Client: The target is odorant-binding protein 49 from Bradysia: MKSICFLLSLLLINSPKLVIGDGDDDAASILKKCQIEVDAPDEEVKLIVDKKMPTSRIGFCLLTCLYEHAGIIEDGQFVVENLNKLIGGSDGGSVGGRMAKQFIKEVTKDCKDVRNDDKCYLSRDIVLCAAESISKHASLLKEL

The starting nanobody, numbered sequentially along its chain, is: EVQLVESGGGLVQAGGSLRLSCVASGIGANLDSMAWYRQPPGNERDWVATIVYGYTSYADSVKGRFTVSRDNAKNTLYLQMNSLEPEDTATYYCWDLFSNIWGQGTLVTVSS

Modelled complex:
Amino acid sequence: MKSICFLLSLLLINSPKLVIGDGDDDAASILKKCQIEVDAPDEEVKLIVDKKMPTSRIGFCLLTCLYEHAGIIEDGQFVVENLNKLIGGSDGGSVGGRMAKQFIKEVTKDCKDVRNDDKCYLSRDIVLCAAESISKHASLLKEL
Amino acid sequence: EVQLVESGGGLVQAGGSLRLSCVASGIGANLDSMAWYRQPPGNERDWVATIVYGYTSYADSVKGRFTVSRDNAKNTLYLQMNSLEPEDTATYYCWDLFSNIWGQGTLVTVSS
């Protein structure tokens, strides 16, 4: 399994799979609720299910809604300290868990000041900053 | 599955220019989140540049000399390398961020 794909998927679309204390519904219910709320077309939902970057503002509105349920975005602001709650494994001893923890640490350091007045594009800017941060440290993935 | 094939490497004199290509193919292939790395002889792979949805960033050692671009119609990522220096000698790899798939690399040799 590709740990970086899993980590990026956690950052892009799988926030509801990681319990951070907000949203008591399962991931499928939250995605459906967000799709209705932002009026997202099925093709943008499919991108998120397939763990791919949205291609439109509406897709980023959908991602922002998911991030709000996960506590990554609160009141239009990036809550960087909540990124560590995206890690599915609390076991820091596994290779995947240690790598995810390392990448979250670097992303937190690099992206703590990400802001955007348009909350839909805030999710985009979070993903872009995280992707850049991860791409600079791909040497941590040599084991894969 | 994603496949990446680099090309365009070769021998070039210092001060010269070269354009590398990375052709992406396979199910799920796209050019939205890609990076270039290089591995100098006897050294580890070093990050060169990233493109994510048109947003580009570059290692300090290549800023102003290298430019990443893409042609979605050809599923091809480019690295334009200008003002080449002997220190740019390396095997260059493209990398797909989401799939963590690497190409096989293309060798660039910059002679003084």

Consultant: Every structure and binding outcome here is computed rather than measured.

Client: Would Y53R be considered an affinity-maturing edit?

Consultant: No, it erodes predicted affinity. Tyr53 in the binder's CDR2 rests against target Met53, while the arginine version has no reliable pose. A charged group may suit that nonpolar neighbour poorly.

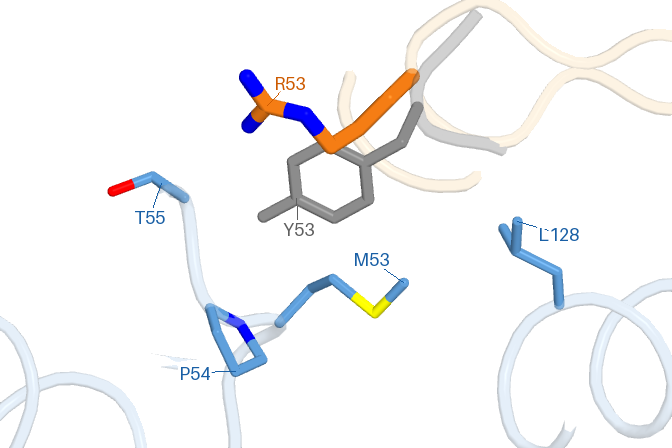
Y53R is overlaid on the parent pose near target Met53 and Leu128, with the old side chain gray, the new one orange and target residues blue. Dashes in these pictures mark polar contacts in a single prediction; some don't hold up in repeat predictions, and the text doesn't count them.

Client: Does L97V do anything to binding at all?

Consultant: Yes, it strengthens predicted binding. In CDR3, Leu97 touches target Leu8, Ala131, Ile134 and Ser135. Valine keeps only Ser135, but binder Tyr37 gains a hydrogen bond to the backbone of target His137, so the smaller residue may let the framework settle closer. This becomes the parent sequence.

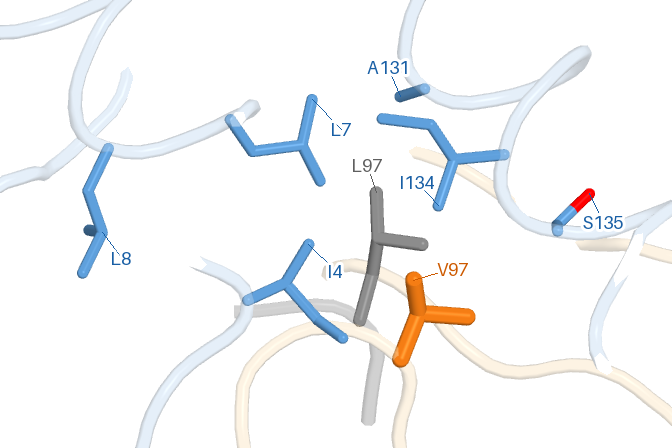
L97V is shown with target Leu8, Ala131, Ile134 and Ser135.

Client: What's G54P+V97L+N100L likely to do to binding?

Consultant: Likely enhance it. The restored Leu97 meets target Ala131 instead of Ser135, CDR3's Leu100 touches target Ile4 as asparagine does, and CDR2 position 54 stays without lasting contact. The pose moves: binder Tyr37 loses hydrogen bonds to the target backbone, while framework Tyr37, Arg45 and Trp47 gain contacts with target Ser135, Ser139 and Glu132, respectively. No single edit can take the credit, and all carry forward.

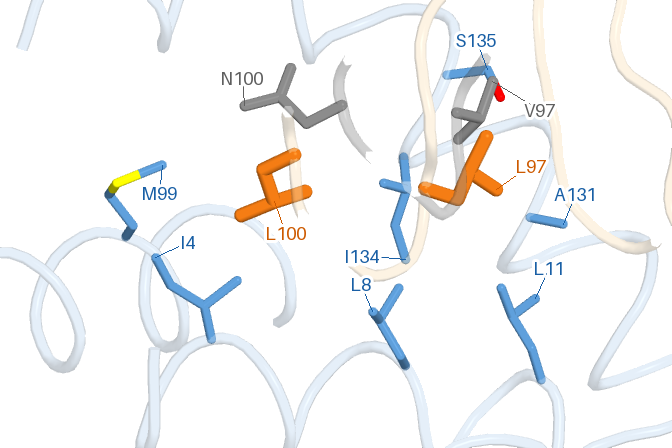
V97L and N100L appear with target Ile4, Ala131 and Ser135.

Client: Is binding to the target worse or better with S33A+I101Q?

Consultant: Better, as modelled. CDR1's Ser33 grazes target Leu11, while alanine has no stable partner, nor does either residue at CDR3 position 101. The binder repositions and its Phe98 gains target Phe6, suggesting an indirect benefit. Both edits join the parent sequence.

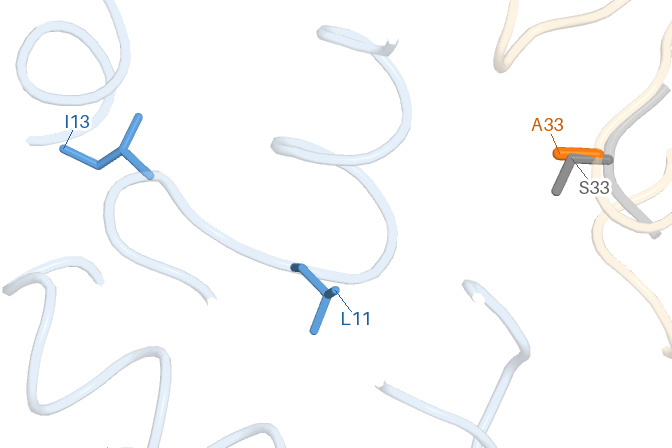
S33A is shown with target Leu11 and Ile13.

Client: Would L97K count as affinity-maturing?

Consultant: No, predicted affinity falls sharply. Binder Leu97 sits against target Ala131, and lysine leaves no dependable pose. Burying a charge beside that small nonpolar residue is probably costly.

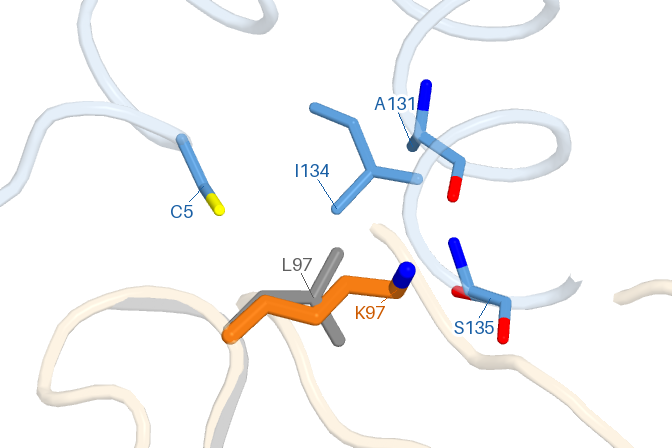
L97K is overlaid on the parent pose near target Ala131, Ile134 and Ser135.

Client: Does P54S+L97F+L100N affect binding at all?

Consultant: Yes, it greatly weakens computed binding. Phe97 leaves target Ala131 for Leu8, Ile134 and Leu141, Asn100 retains target Cys5, and Ser54 still lacks a partner. As the pose changes, binder Val52 and Tyr55 lose target Met53, and binder Phe98 loses target Phe6. The bulkier ring may displace the loops, though its effect isn't isolated.

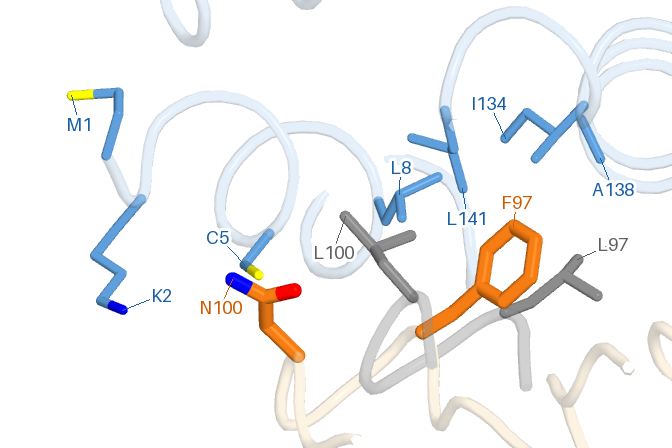
L97F and L100N appear with target Cys5, Leu8, Ile134 and Leu141.

Client: What's Y55I+S57P+F98V likely to do?

Consultant: Likely diminish binding severely, and no convincing pose emerges. In the parent sequence, CDR2's Tyr55 lies against target Met53, Arg124 and Leu128, Ser57 skims target Glu132, and CDR3's Phe98 meets target Phe6, Leu10 and Lys51. Smaller branched residues may fail to replace the rings, and proline may distort CDR2.

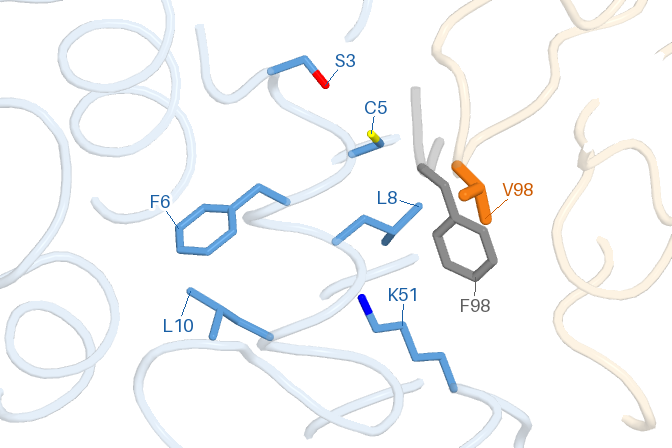
F98V is shown with target Phe6, Leu10 and Lys51.

Client: Is binding worse or better with V52P+S57P+F98E?

Consultant: Far worse in the prediction, with no trustworthy placement. CDR2's Val52 normally contacts target Met53 and Leu128. Prolines restrict the backbone, and glutamate puts a charge where binder Phe98 meets target Phe6 and Leu10, so either could be responsible.

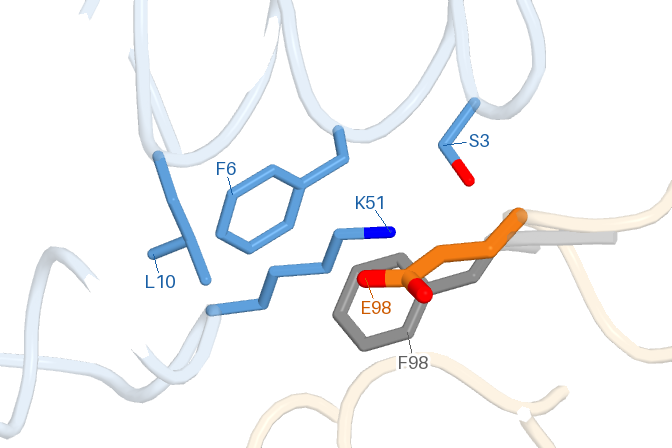
F98E is overlaid on the parent pose near target Phe6, Leu10 and Lys51.

Client: Would Y53K mature affinity?

Consultant: No, it lowers expected affinity. Lysine, like tyrosine in this pose, only brushes target Met53, but binder Phe98 loses target Phe6. The cost may therefore arise away from the edit.

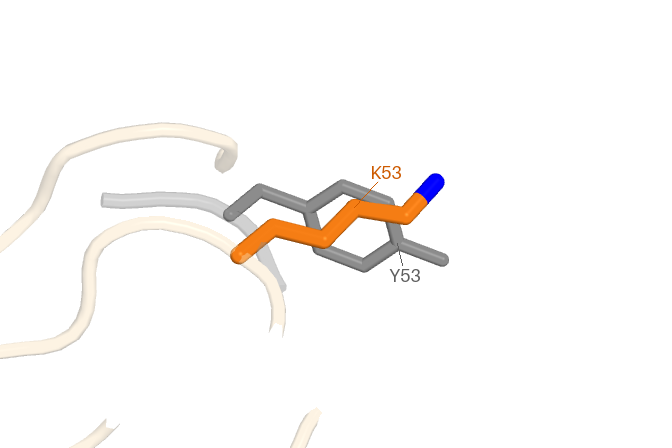
Y53K is shown with no target residue near enough to draw.

Client: Does T50Y+Y55H+L100R do anything to binding?

Consultant: Yes, it is predicted to weaken it greatly, leaving the pose uncertain. CDR2's Thr50 hydrogen-bonds to target Ser135, where tyrosine may be too large. Histidine offers less surface than binder Tyr55, and arginine brings charge to binder Leu100's contact with target Cys5. Their effects can't be separated.

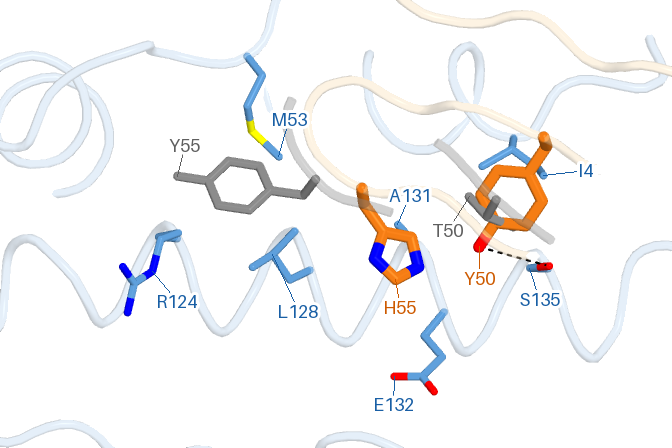
T50Y and Y55H appear with target Met53, Arg124, Leu128 and Ser135.

Client: What's Y53S likely to do to binding?

Consultant: Likely nothing. Both side chains only graze target Met53, so the ring seems dispensable in this pose. The parent sequence keeps tyrosine.

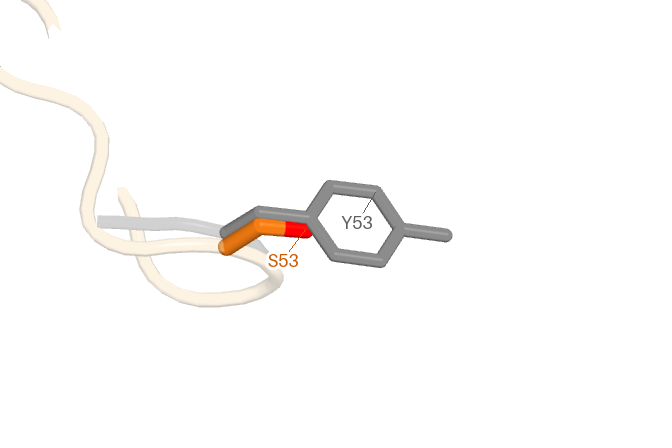
Y53S is shown with no target residue close enough to include.

Client: Is binding worse or better with Y55F+W95Y+F98M?

Consultant: Much worse, as computed. Phe55, lacking the hydroxyl, trades target Met53 and Arg124 for Ala131 and Glu132. CDR3 position 95 moves from target Ile134 and Ala138 to Leu141, and Met98 swaps target Phe6 and Leu10 for Cys5. Binder Tyr37, Val52 and Leu97 also lose packing in the shifted pose, so even conservative edits may together spoil the fit.

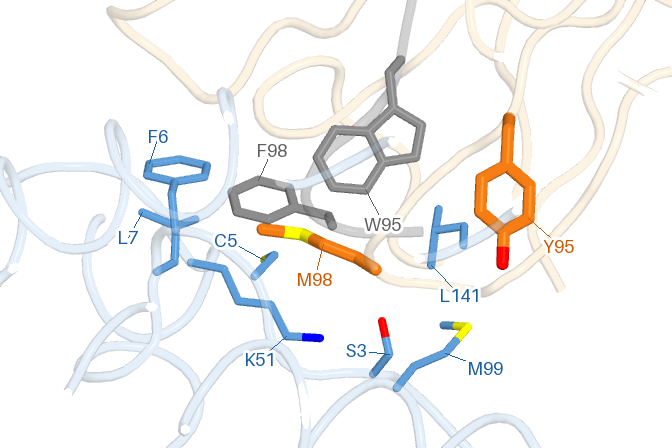
W95Y and F98M appear with target Cys5, Phe6, Lys51 and Leu141.

Client: Would L97S be considered affinity-maturing?

Consultant: No, it erodes modelled affinity. Serine touches target Leu8 instead of Ala131. Binder Tyr37 gains hydrogen bonds to the backbone of target Lys136 and Ala138, but these apparently don't repay the loss of a nonpolar side chain.

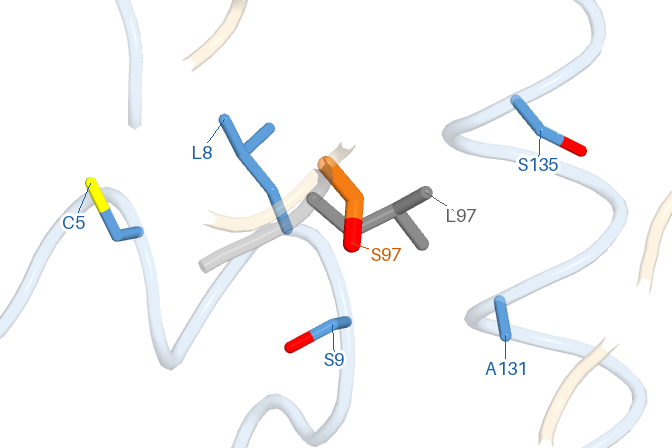
L97S is shown with target Leu8, Ala131 and Ser135.

Client: Does F98M+L100Y change binding at all?

Consultant: Not really, it's predicted to be neutral. Met98 keeps only target Lys51, while Tyr100 leaves target Cys5 for Ile13, Met99 and Phe103. New packing may offset what is lost. Neither edit carries forward.

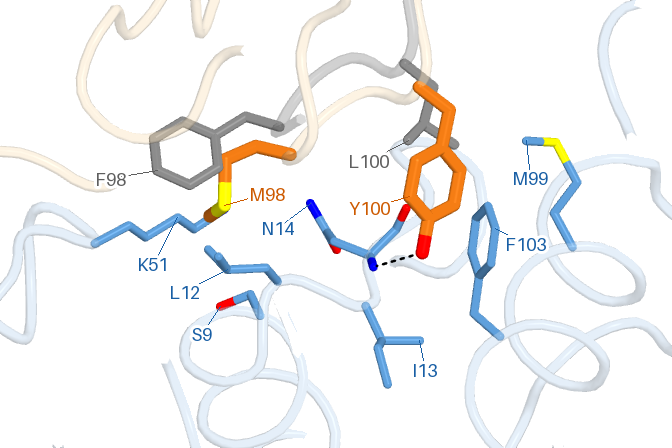
F98M and L100Y appear with target Ile13, Lys51, Met99 and Phe103.

Client: What's T50D+Y53W+Y55G likely to do?

Consultant: Likely diminish binding drastically, with no credible pose. Glycine removes the ring that spans target Met53, Arg124 and Leu128, aspartate puts charge by target Ser135, and tryptophan enlarges a marginal residue. Any of these may contribute.

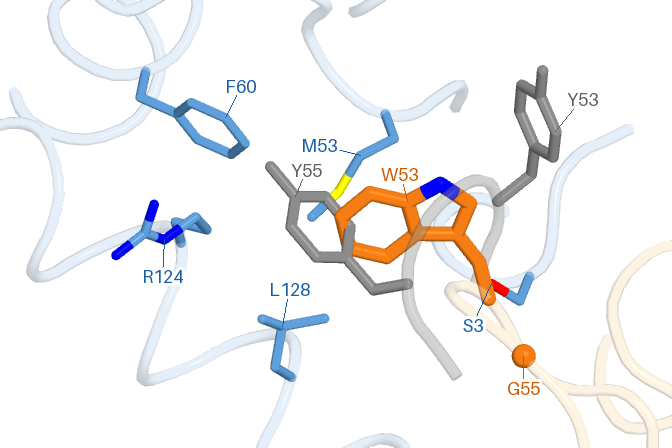
Y53W and Y55G appear with target Met53, Phe60, Arg124 and Leu128.

Client: Is binding worse or better with Y53L?

Consultant: Far worse, by prediction. Leucine skims target Met53 just as tyrosine does, yet the pose moves and binder Phe98 loses target Phe6. The local contacts don't explain why serine is tolerated and leucine isn't.

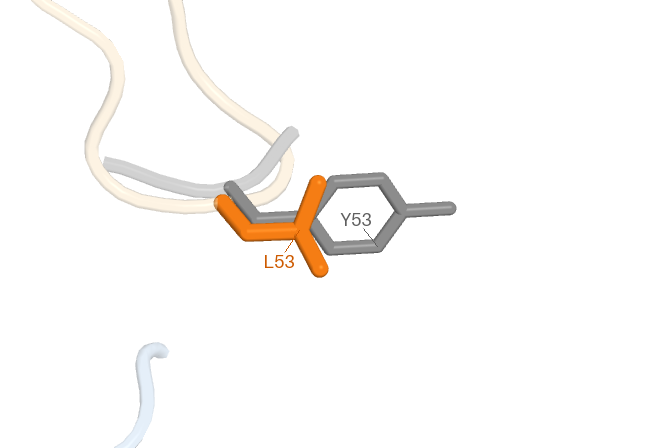
Y53L is shown with no target residue within drawing range.

Client: Would Y53D+F98W+L100F mature affinity?

Consultant: No, expected affinity drops steeply. Asp53 still grazes target Met53, Trp98 exchanges target Phe6 and Leu10 for Cys5, Leu7, Leu8 and Leu11, and Phe100 adds target Met99 and Phe103. The larger rings reach more widely but may fit less well, or the new charge may be costly.

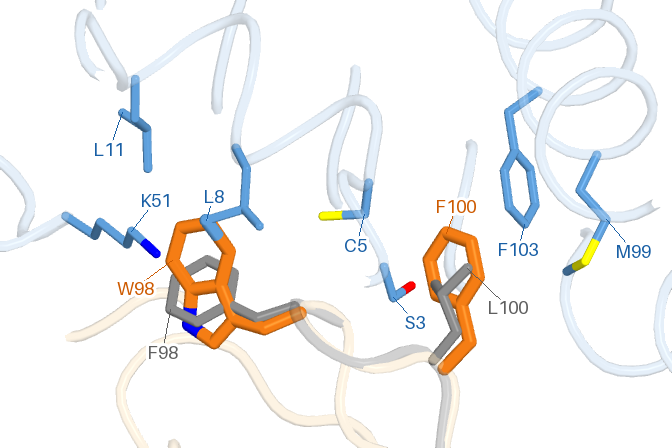
F98W and L100F appear with target Cys5, Leu8, Leu11, Met99 and Phe103.

Client: Does S57R+F98W do anything to binding?

Consultant: Yes, it weakens predicted binding. Arg57 turns a faint contact with target Glu132 into a salt bridge and reaches target Leu128, which binder Val52 loses. Trp98 gives up target Phe6 and Leu10 for Cys5, Leu8, Ser9 and Leu12. The displaced packing may outweigh the new charge pair.

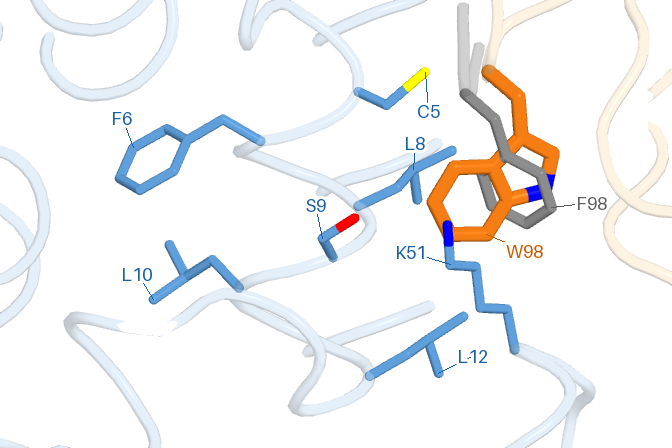
F98W is shown with target Phe6, Leu8, Leu10, Leu12 and Lys51.

Client: Which design comes out best?

Consultant: The one carrying S33A+G54P+N100L+I101Q, which has a confidently modelled interface and far better predicted binding than the start: EVQLVESGGGLVQAGGSLRLSCVASGIGANLDAMAWYRQPPGNERDWVATIVYPYTSYADSVKGRFTVSRDNAKNTLYLQMNSLEPEDTATYYCWDLFSLQWGQGTLVTVSS

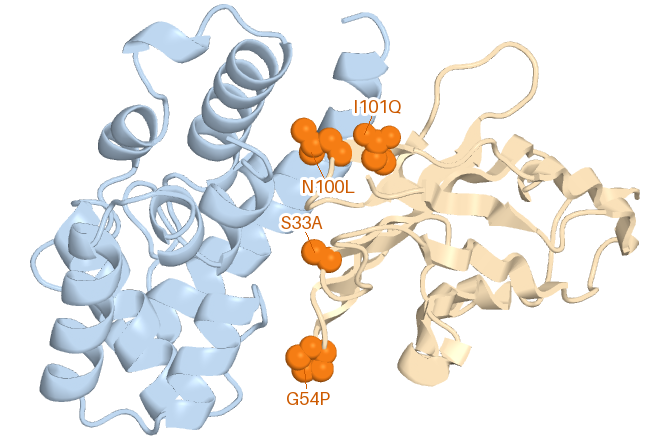
The final complex shows the target in pale blue and the binder in pale orange, with side chains that differ from the start as orange spheres.

Client: What does this target want from a binder?

Consultant: The predictions favor mostly nonpolar packing along the target helix from Arg124 to Ser139, supported by hydrogen bonds. Binder Tyr37 and Thr50 bond to target Ser135, and the backbone of binder Arg45 to target Ser139. Binder Trp47, Trp95 and Trp102 cover that helix, while binder Asp32 pairs with target Lys52.

In CDR2, they favor compact Val52 and aromatic Tyr55 against target Met53 and Leu128, although edits there come only in combinations. In CDR3, they favor leucine or valine at 97, phenylalanine at 98 reaching target Phe6 and Leu10, and leucine at 100 beside target Cys5, with Met98 plus Tyr100 a comparable alternative.

They disfavor lysine or serine at binder position 97, and arginine, lysine or leucine at 53. Combinations that replace Thr50 or Tyr55, put proline at 52 or 57, or enlarge 98 to tryptophan also fare poorly, even where they add contacts.